# Reshaping a nanobody against a Lishizhenia phosphohistidine phosphatase

The surface this nanobody covers lies toward the C-terminus of its target, a phosphohistidine phosphatase from Lishizhenia. It combines an acidic loop with neighbouring strands that expose hydrophobic side chains and backbone groups. Every structure here is a computed model, and each gain, loss or tie in binding is calculated, not measured.

Target sequence: MKLFLLRHAKTQKPGKNQDDFDRDLMEKGIKQCALLSDYFSSKNYNIPTVHCSTAQRTQHTYARIKNSLSSHQLHLHNELYLPSRTEMLKFVWEQKGGDDMMIIGHNNGISDLAMYFLDEPLMLSTGGLVVLEFPFESWAECSKATALCFDLYLPQVV

Starting nanobody: QVQLQESGGGLVQAGGSLTLSCAVSGLIDSIKLMGWFRQAPGKEREFVAAIRRKSGSAYYTDSVKGRFTISRDNAKNTVFLQMNSLKPEDTAVYYCAARVVRGIGVYYSPEAYDYWGQGTQVTVSS

A model of the two together, with the target as the first chain:
């Protein structure tokens, strides 16, 4: 059972009077999405479900990589907008079944969740992907230090 | 320092069973993950199984799931690999490995492991 944790790609700084929720990808972020798409195309990952924060930057990260992913269902979640690690952990526990899934979200909550499951220091950069493998058949069983790192990809824009 | 010594290899017919042992000595409390790797002639070293020292959670490569079982005896500082339903393609030198380094490493990559045993030969005849 694998959990794919993807931090959204690099965004512009908020403009005057711009809501954080509405910040969009900058040129570096667009290039990171191209690198992510190439990376997923080189892999044979089967990810039946994608859970994405409702923020513009996470949805646009998804939109730019979605064609490089296998057949999947997308779900948008307000509770994945800037959640704490504890809120993200509760979200994971509430998922039914044991199918592989991706979460597209935000720091620091997404990195804190990865560190909780791995019991290792990790801070995902923008567009960063970590894939966690659990020896369980249910998301409700996932707890501290029960994952191993299956894959780590940090896109490097030159 | 950590030292690892494998034993229990040998010749077995297809469908047979073997148990490999890895005796662990030195700074045992520093070990986070124990693994088994194998290397067939002319091939790169490949991941077989891993076990977390504290929790006992076990992870396997797909080709050995249901046939191999990794386990530990913390009182004897020993890690085991029970190999059942052996096939000719399981023929290899089997290595015990230990990971102590903090930071992210891909658990099936040899580079994630800091200490290695000398290896034990397993030969499965058809």
């Amino acid at each position: 059972m694998k959990l794919f944790l993807l931090r959204h790609a690099k965004t512009q700084k908020p403009g005057k009077n711009q809501d954080d929720f509405d910040r969009d990808l900058m040129e570096k972020g667009i290039k990171q999405c191209a690198l992510l798409s190439d990376y997923f195309s080189s892999k044979n990952y089967n990810i039946p479900t994608v859970h994405c924060s409702t923020a513009q930057r996470t949805q646009h990260t998804y939109a730019r990589i979605k064609n490089s992913l296998s057949s999947h269902q997308l779900h948008l979640h307000n509770e994945l907008y800037l959640p704490s690690r504890t809120e993200m952990l509760k979200f994971v526990w509430e998922q039914k079944g044991g199918d592989d899934m991706m979460i597209i979200g935000h720091n620091n909550g997404i990195s804190d969740l990865a560190m909780y499951f791995l019991d290792e220091p990790l801070m995902l950069s923008t567009g960063g992907l970590v894939v966690l493998e659990f020896p369980f058949e249910s998301w409700a069983e996932c707890s501290k230090a029960t994952a191993l790192c299956f894959d780590l990809y940090l896109p490097q824009v030159v | 320092q950590v030292q690892l010594q494998e034993s229990g290899g040998g010749l077995v017919q297809a469908g047979g069973s073997l148990t490999l042992s890895c005796a662990v000595s030195g700074l045992i409390d520093s070990i986070k993950l124990m693994g088994w790797f194998r290397q067939a002639p002319g091939k790169e070293r490949e991941f077989v199984a891993a076990i977390r020292r504290k929790s006992g959670s076990a992870y396997y490569t797909d080709s050995v799931k249901g046939r191999f079982t990794i386990s530990r005896d913390n009182a004897k500082n020993t890690v085991f690999l029970q190999m059942n339903s052996l096939k000719p393609e399981d023929t290899a030198v089997y290595y015990c490995a230990a990971r102590v380094v903090r930071g992210i490493g891909v658990y099936y990559s040899p580079e994630a492991y800091d200490y290695w045993g000398q290896g034990t030969q397993v030969t499965v005849s058809s």

Residues are numbered sequentially along each chain, not by an antibody scheme. Each round tests changes to the nanobody against the parent sequence, the best design so far.

## Round 1: Y59K/G103R/Y107G

Assuming the binder acquires Y59K/G103R/Y107G, the complex is predicted to be far less stable. In the parent, Tyr59 of CDR2 rests on the target's Pro135 and Leu148, and the backbone of Gly103 in CDR3 hydrogen-bonds to Glu120. Tyr107, also in CDR3, lies across the target's Leu148, Cys149 and Phe150 and hydrogen-bonds to Glu133 and the Cys149 backbone.

The variant has no reliable placement on the target. Losing the Tyr107 ring is a plausible cause, but the three changes cannot be separated.

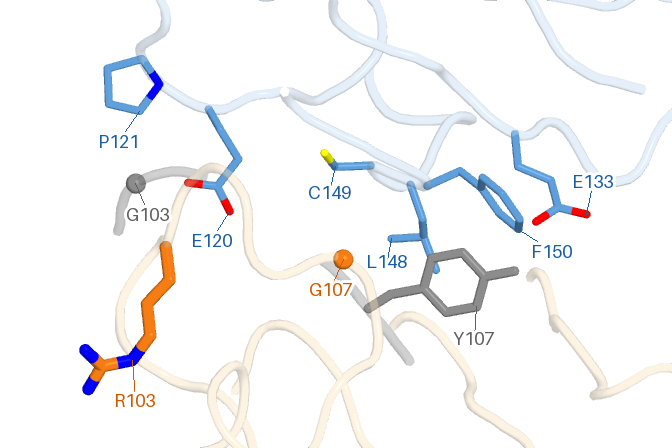
Y107G and G103R are laid onto the parent's pose near Glu120, Glu133 and Leu148 to Phe150, with old side chains gray, new ones orange and target residues blue. Throughout, dashed lines are the polar contacts of just the one model drawn; only those that persist from model to model count as bonds in the text.

## Round 2: K32R

Should K32R be made, recognition of the target is expected to improve. Lys32 in CDR1 forms a salt bridge with the target's Glu120 and a hydrogen bond to the Asp119 backbone. Arginine keeps both and adds a salt bridge to Asp119, probably because its broad guanidinium group can span two carboxylates. K32R joins the parent sequence.

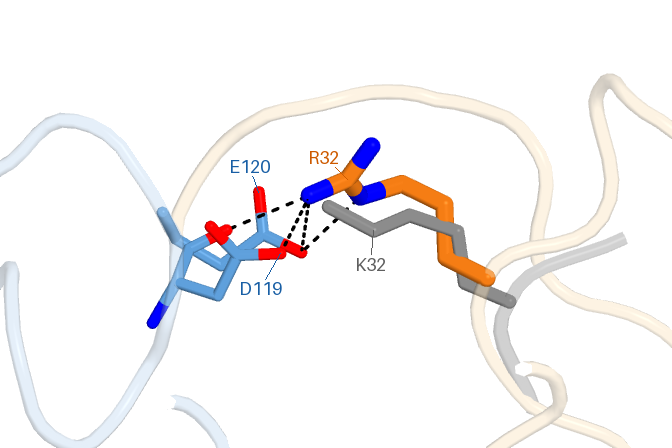
K32R is shown with the target's Asp119 and Glu120.

## Round 3: V106P

What V106P does to predicted binding is weaken it greatly. Either residue at this CDR3 position touches the target's Phe150, but with proline the neighbouring Tyr107 stops packing on Cys149. The binder's Arg102 gains contacts with Asp119 and Glu120, to no net benefit. Proline restricts the backbone and may distort this version of the loop.

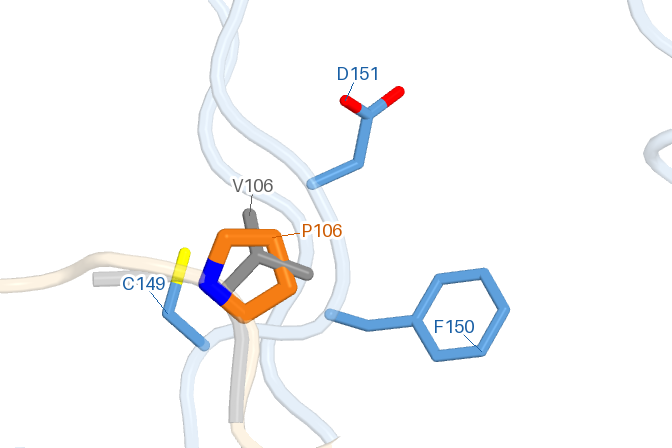
V106P is shown beside the target's Cys149, Phe150 and Asp151.

## Round 4: G105T

With G105T, modelled binding goes up. Glycine and threonine alike only graze the target's Cys149, so contacts do not explain the gain. Threonine might steady CDR3 by limiting its flexibility. The change is carried forward.

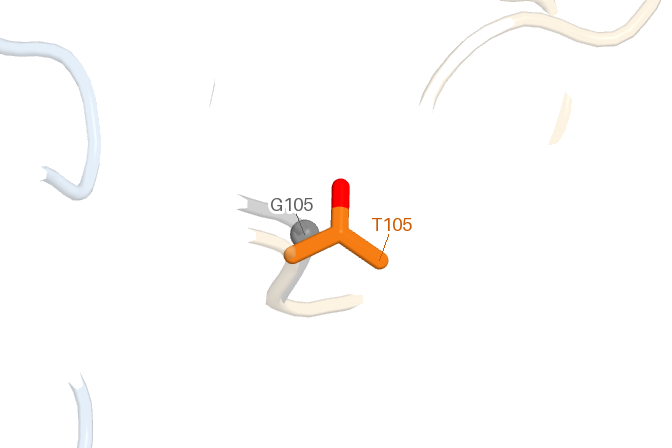
G105T is shown with no target residue near enough to draw.

## Round 5: K54S/G103A/V106G

In terms of predicted binding, K54S/G103A/V106G is a long step backward, and the model finds no dependable pose. Lys54 in CDR2 has no lasting target contact in the parent, whereas Gly103 bonds to the target's Glu120 and Val106 leans on Phe150. That makes the CDR3 changes the likelier causes, though neither is isolated.

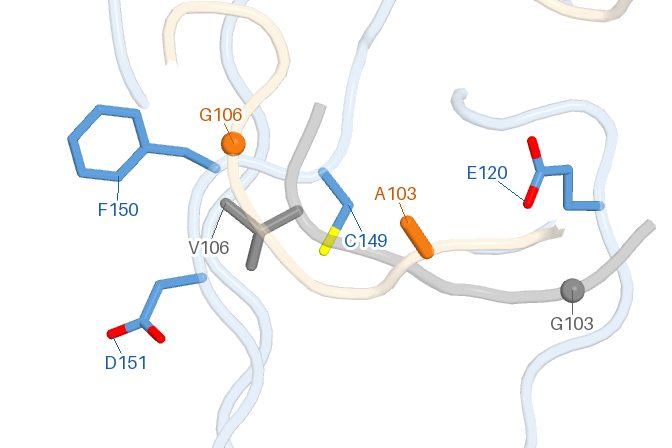
V106G and G103A are shown with the target's Glu120 and Cys149 to Asp151.

## Round 6: V106P

Assuming the parent, now carrying Thr105, acquires V106P, the modelled complex is much less stable. Proline again keeps the contact with the target's Phe150 while Tyr107 loses its packing on Cys149. A salt bridge from the binder's Arg102 to Glu120 does not compensate.

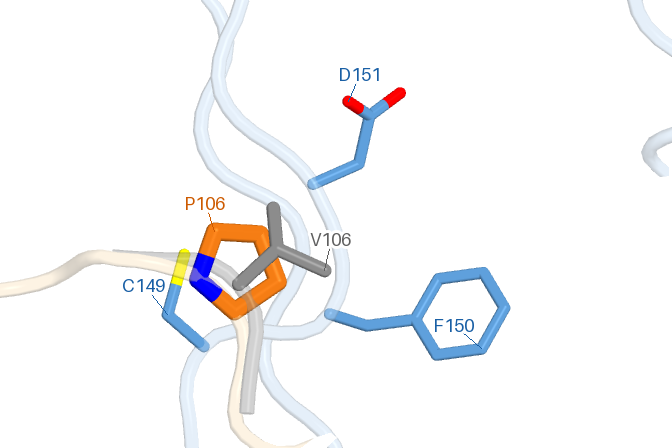
V106P is shown next to the target's Cys149, Phe150 and Asp151.

## Round 7: L33G

Should L33G be made, predicted recognition deteriorates. Leu33 in CDR1 packs against the target's Leu148, which glycine cannot reach. The binder's Lys54 and Arg99 gain salt bridges to Asp119 and Glu120 respectively, without rescuing it. Leucine may matter as support for the binder's loops as well as for hydrophobic contact.

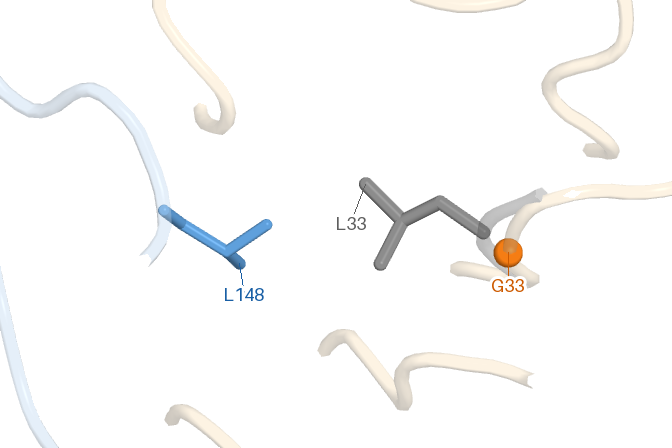
L33G is shown with the target's Leu148.

## Round 8: Y108L

What Y108L does to computed binding is leave it about as is. Tyr108 in CDR3 packs on the target's Phe150 and hydrogen-bonds to its backbone, while leucine keeps only the packing. The binder's Val106 gains contact with Asp151, and Ile104 loses contact with Glu120. The hydrogen bond appears dispensable, but with nothing gained, the parent stays.

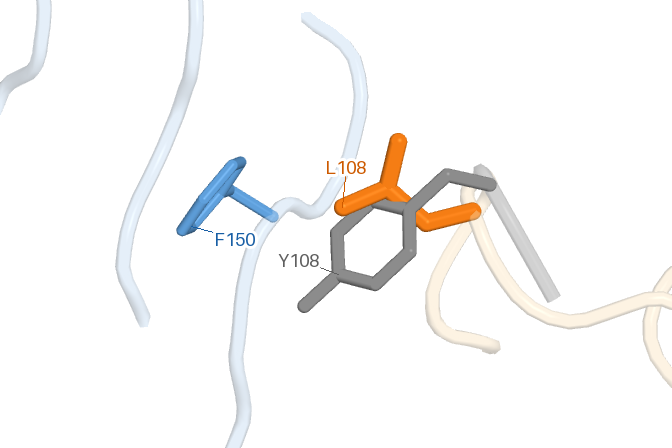
Y108L is shown with the target's Phe150.

## Round 9: K54H/G103N/Y108M

With K54H/G103N/Y108M, predicted binding goes down. His54, like the lysine before it, has no lasting target contact. Asn103 retains the backbone bond to the target's Glu120, and Met108 packs on Phe150 without the hydrogen bond, much as leucine does. That resemblance casts suspicion on position 103, without proving the case.

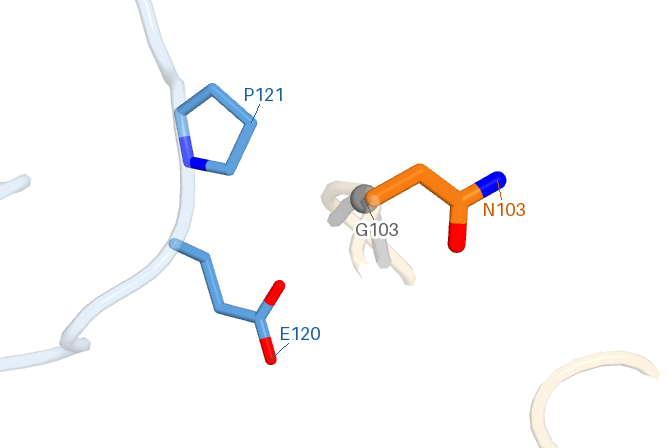
G103N is shown with the target's Glu120 and Pro121.

## Round 10: G103Y

In terms of modelled binding, G103Y is a step backward. The backbone bond to the target's Glu120 survives, and the binder's Arg99 and Val106 gain contacts. However, Arg52 loses its packing on Leu148 and Ile104 its packing on Glu120. Every variant lacking Gly103 fares worse, suggesting that the loop needs glycine's small size or conformational freedom.

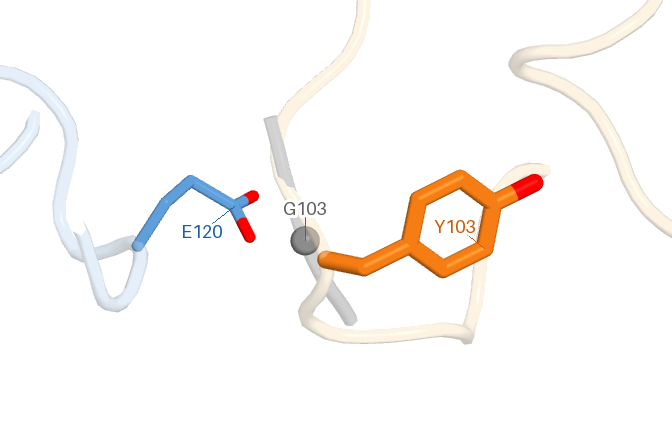
G103Y is shown with the target's Glu120.

## Round 11: R52P

Assuming the binder acquires R52P, the complex is expected to be less stable. Arg52 in CDR2 hydrogen-bonds to the backbones of the target's Leu118, Ala145 and Ala147, and packs on Ala145 and Leu148. Proline has no hydrogen-bond donor and keeps only the Leu148 contact. New links from the binder's Lys54 to Asp119 and Tyr59 to Glu133 apparently cannot replace that network.

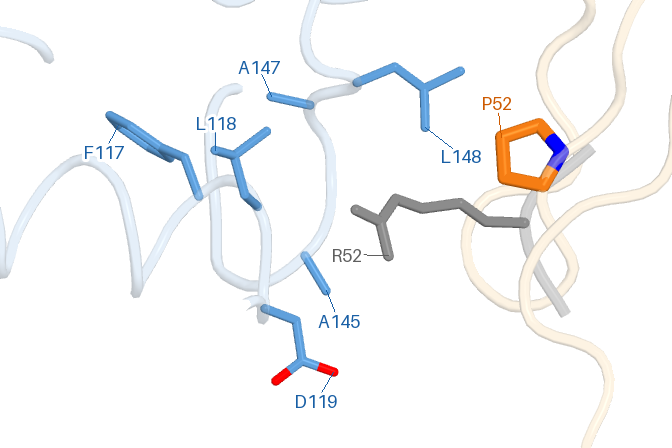
R52P is shown among the target's Phe117 to Asp119, Ala145, Ala147 and Leu148.

## Round 12: Y59A

Should Y59A be made, recognition is predicted to improve. Tyr59 covers the target's Phe134, Pro135 and Leu148 and hydrogen-bonds to the Thr146 backbone, whereas alanine only brushes Glu133 and Leu148.

Elsewhere, the binder's Ser55 settles on Thr146, Ser57 on Pro135 and Arg32 on Glu120, while Leu33 leaves Leu148. Removing the bulky ring may let CDR2 sit more comfortably. Y59A enters the parent sequence.

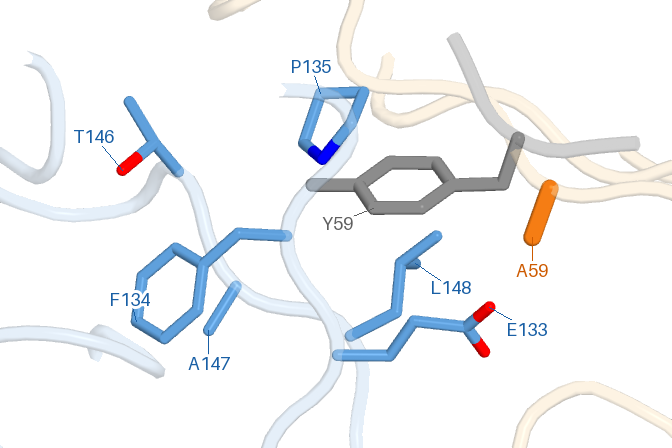
Y59A is shown with the target's Glu133 to Pro135 and Thr146 to Leu148.

## Round 13: R99K/I104V/Y108S

What R99K/I104V/Y108S does to predicted binding is strengthen it. In CDR3, Lys99 forms a salt bridge with the target's Glu120, where the parent's arginine has no stable contact. Val104 keeps isoleucine's packing on Leu118, Glu120, Leu122 and Cys149 but no longer reaches Leu152. Ser108 gives up the contacts with Phe150.

The salt bridge may help, although Arg99 forms one in several weaker variants, and no single change can take the credit. All three are kept.

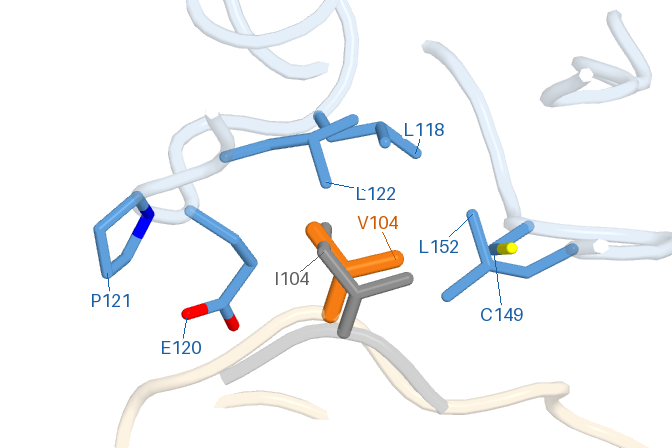
I104V is shown amid the target's Leu118, Glu120 to Leu122, Cys149 and Leu152.

## Round 14: V106P

With V106P in this parent, computed binding stays roughly put. Valine packs on the target's Phe150 and Asp151, and proline on Cys149 and Asp151. This time Tyr107 keeps its contacts, so the intervening changes may have made the loop more accommodating. Valine is retained.

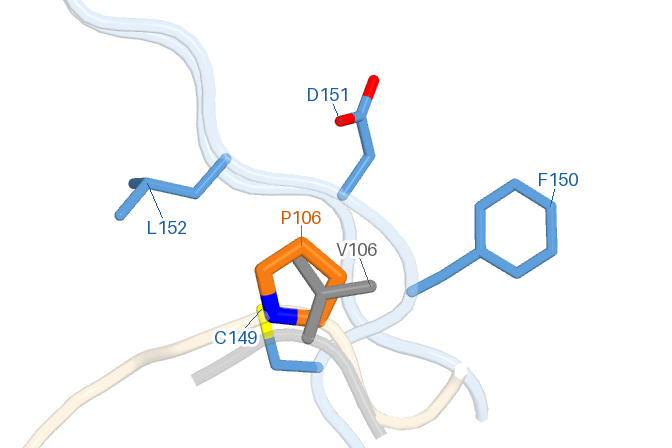
V106P is shown along the target's Cys149 to Leu152.

## Round 15: A59I

In terms of predicted binding, A59I is neither a gain nor a loss. Isoleucine packs on the target's Glu133, Pro135 and Leu148, where alanine has little contact, and the binder's Lys54 and Ser57 also gain contacts. Meanwhile Arg52 loses its bond to Ala145 and Val104 its packing on Glu120. The effects seem to cancel, and alanine stays.

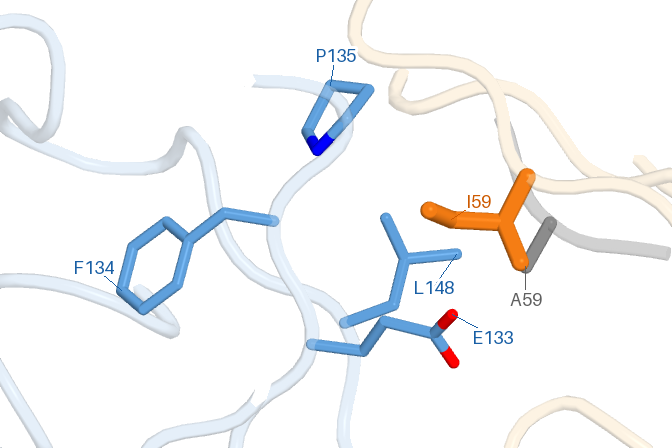
A59I is shown with the target's Glu133 to Pro135 and Leu148.

## Round 16: S55N

Assuming the binder acquires S55N, the modelled complex is about as stable as before. Both small polar residues hydrogen-bond from CDR2 to the target's Ala145 backbone. The binder's Ser57 loses its packing on Pro135 at little apparent cost. The parent is unchanged.

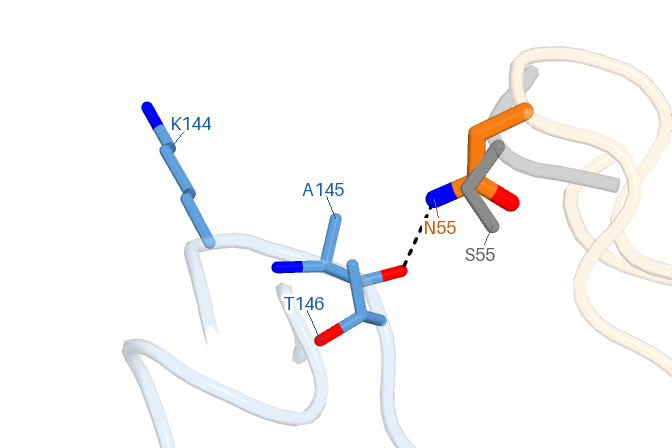
S55N is shown beside the target's Lys144, Ala145 and Thr146.

## The resulting design

The best design, from round 13, carries K32R/Y59A/R99K/I104V/G105T/Y108S. It has a confidently modelled interface and is predicted to bind far better than the starting nanobody.

Final sequence: QVQLQESGGGLVQAGGSLTLSCAVSGLIDSIRLMGWFRQAPGKEREFVAAIRRKSGSAAYTDSVKGRFTISRDNAKNTVFLQMNSLKPEDTAVYYCAAKVVRGVTVYSSPEAYDYWGQGTQVTVSS

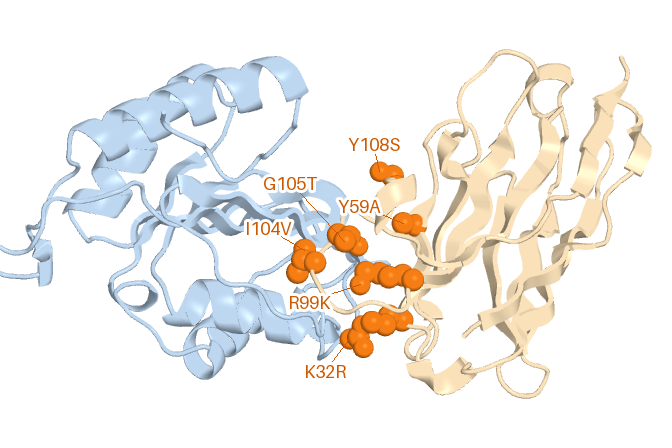
The final complex is shown with the target pale blue, the binder pale orange and the changed side chains as orange spheres.

## What this target wants

The predictions favor positive charge facing the target's Asp119 and Glu120, supplied by the binder's Arg32 and Lys99, and a multiple hydrogen-bond donor, Arg52, facing the backbone at Leu118, Ala145 and Ala147. Small polar residues at binder positions 55 and 57 bond to the same stretch of backbone.

In CDR3, the favored arrangement is Gly103, a branched aliphatic residue at 104 against the target's Leu118 and Leu122, then Thr105 and Val106. Tyr107 makes broad contact with the target's strands, though it is never changed alone. Binder position 59 does better with alanine than tyrosine and tolerates isoleucine, while 108 needs no aromatic ring.

The models argue against replacing Gly103, reducing Leu33 to glycine or putting proline at 52. Proline at 106 is neutral at best and very costly in the earlier parents. Extra salt bridges alone do not ensure better predicted binding, particularly when existing packing or hydrogen bonds are lost.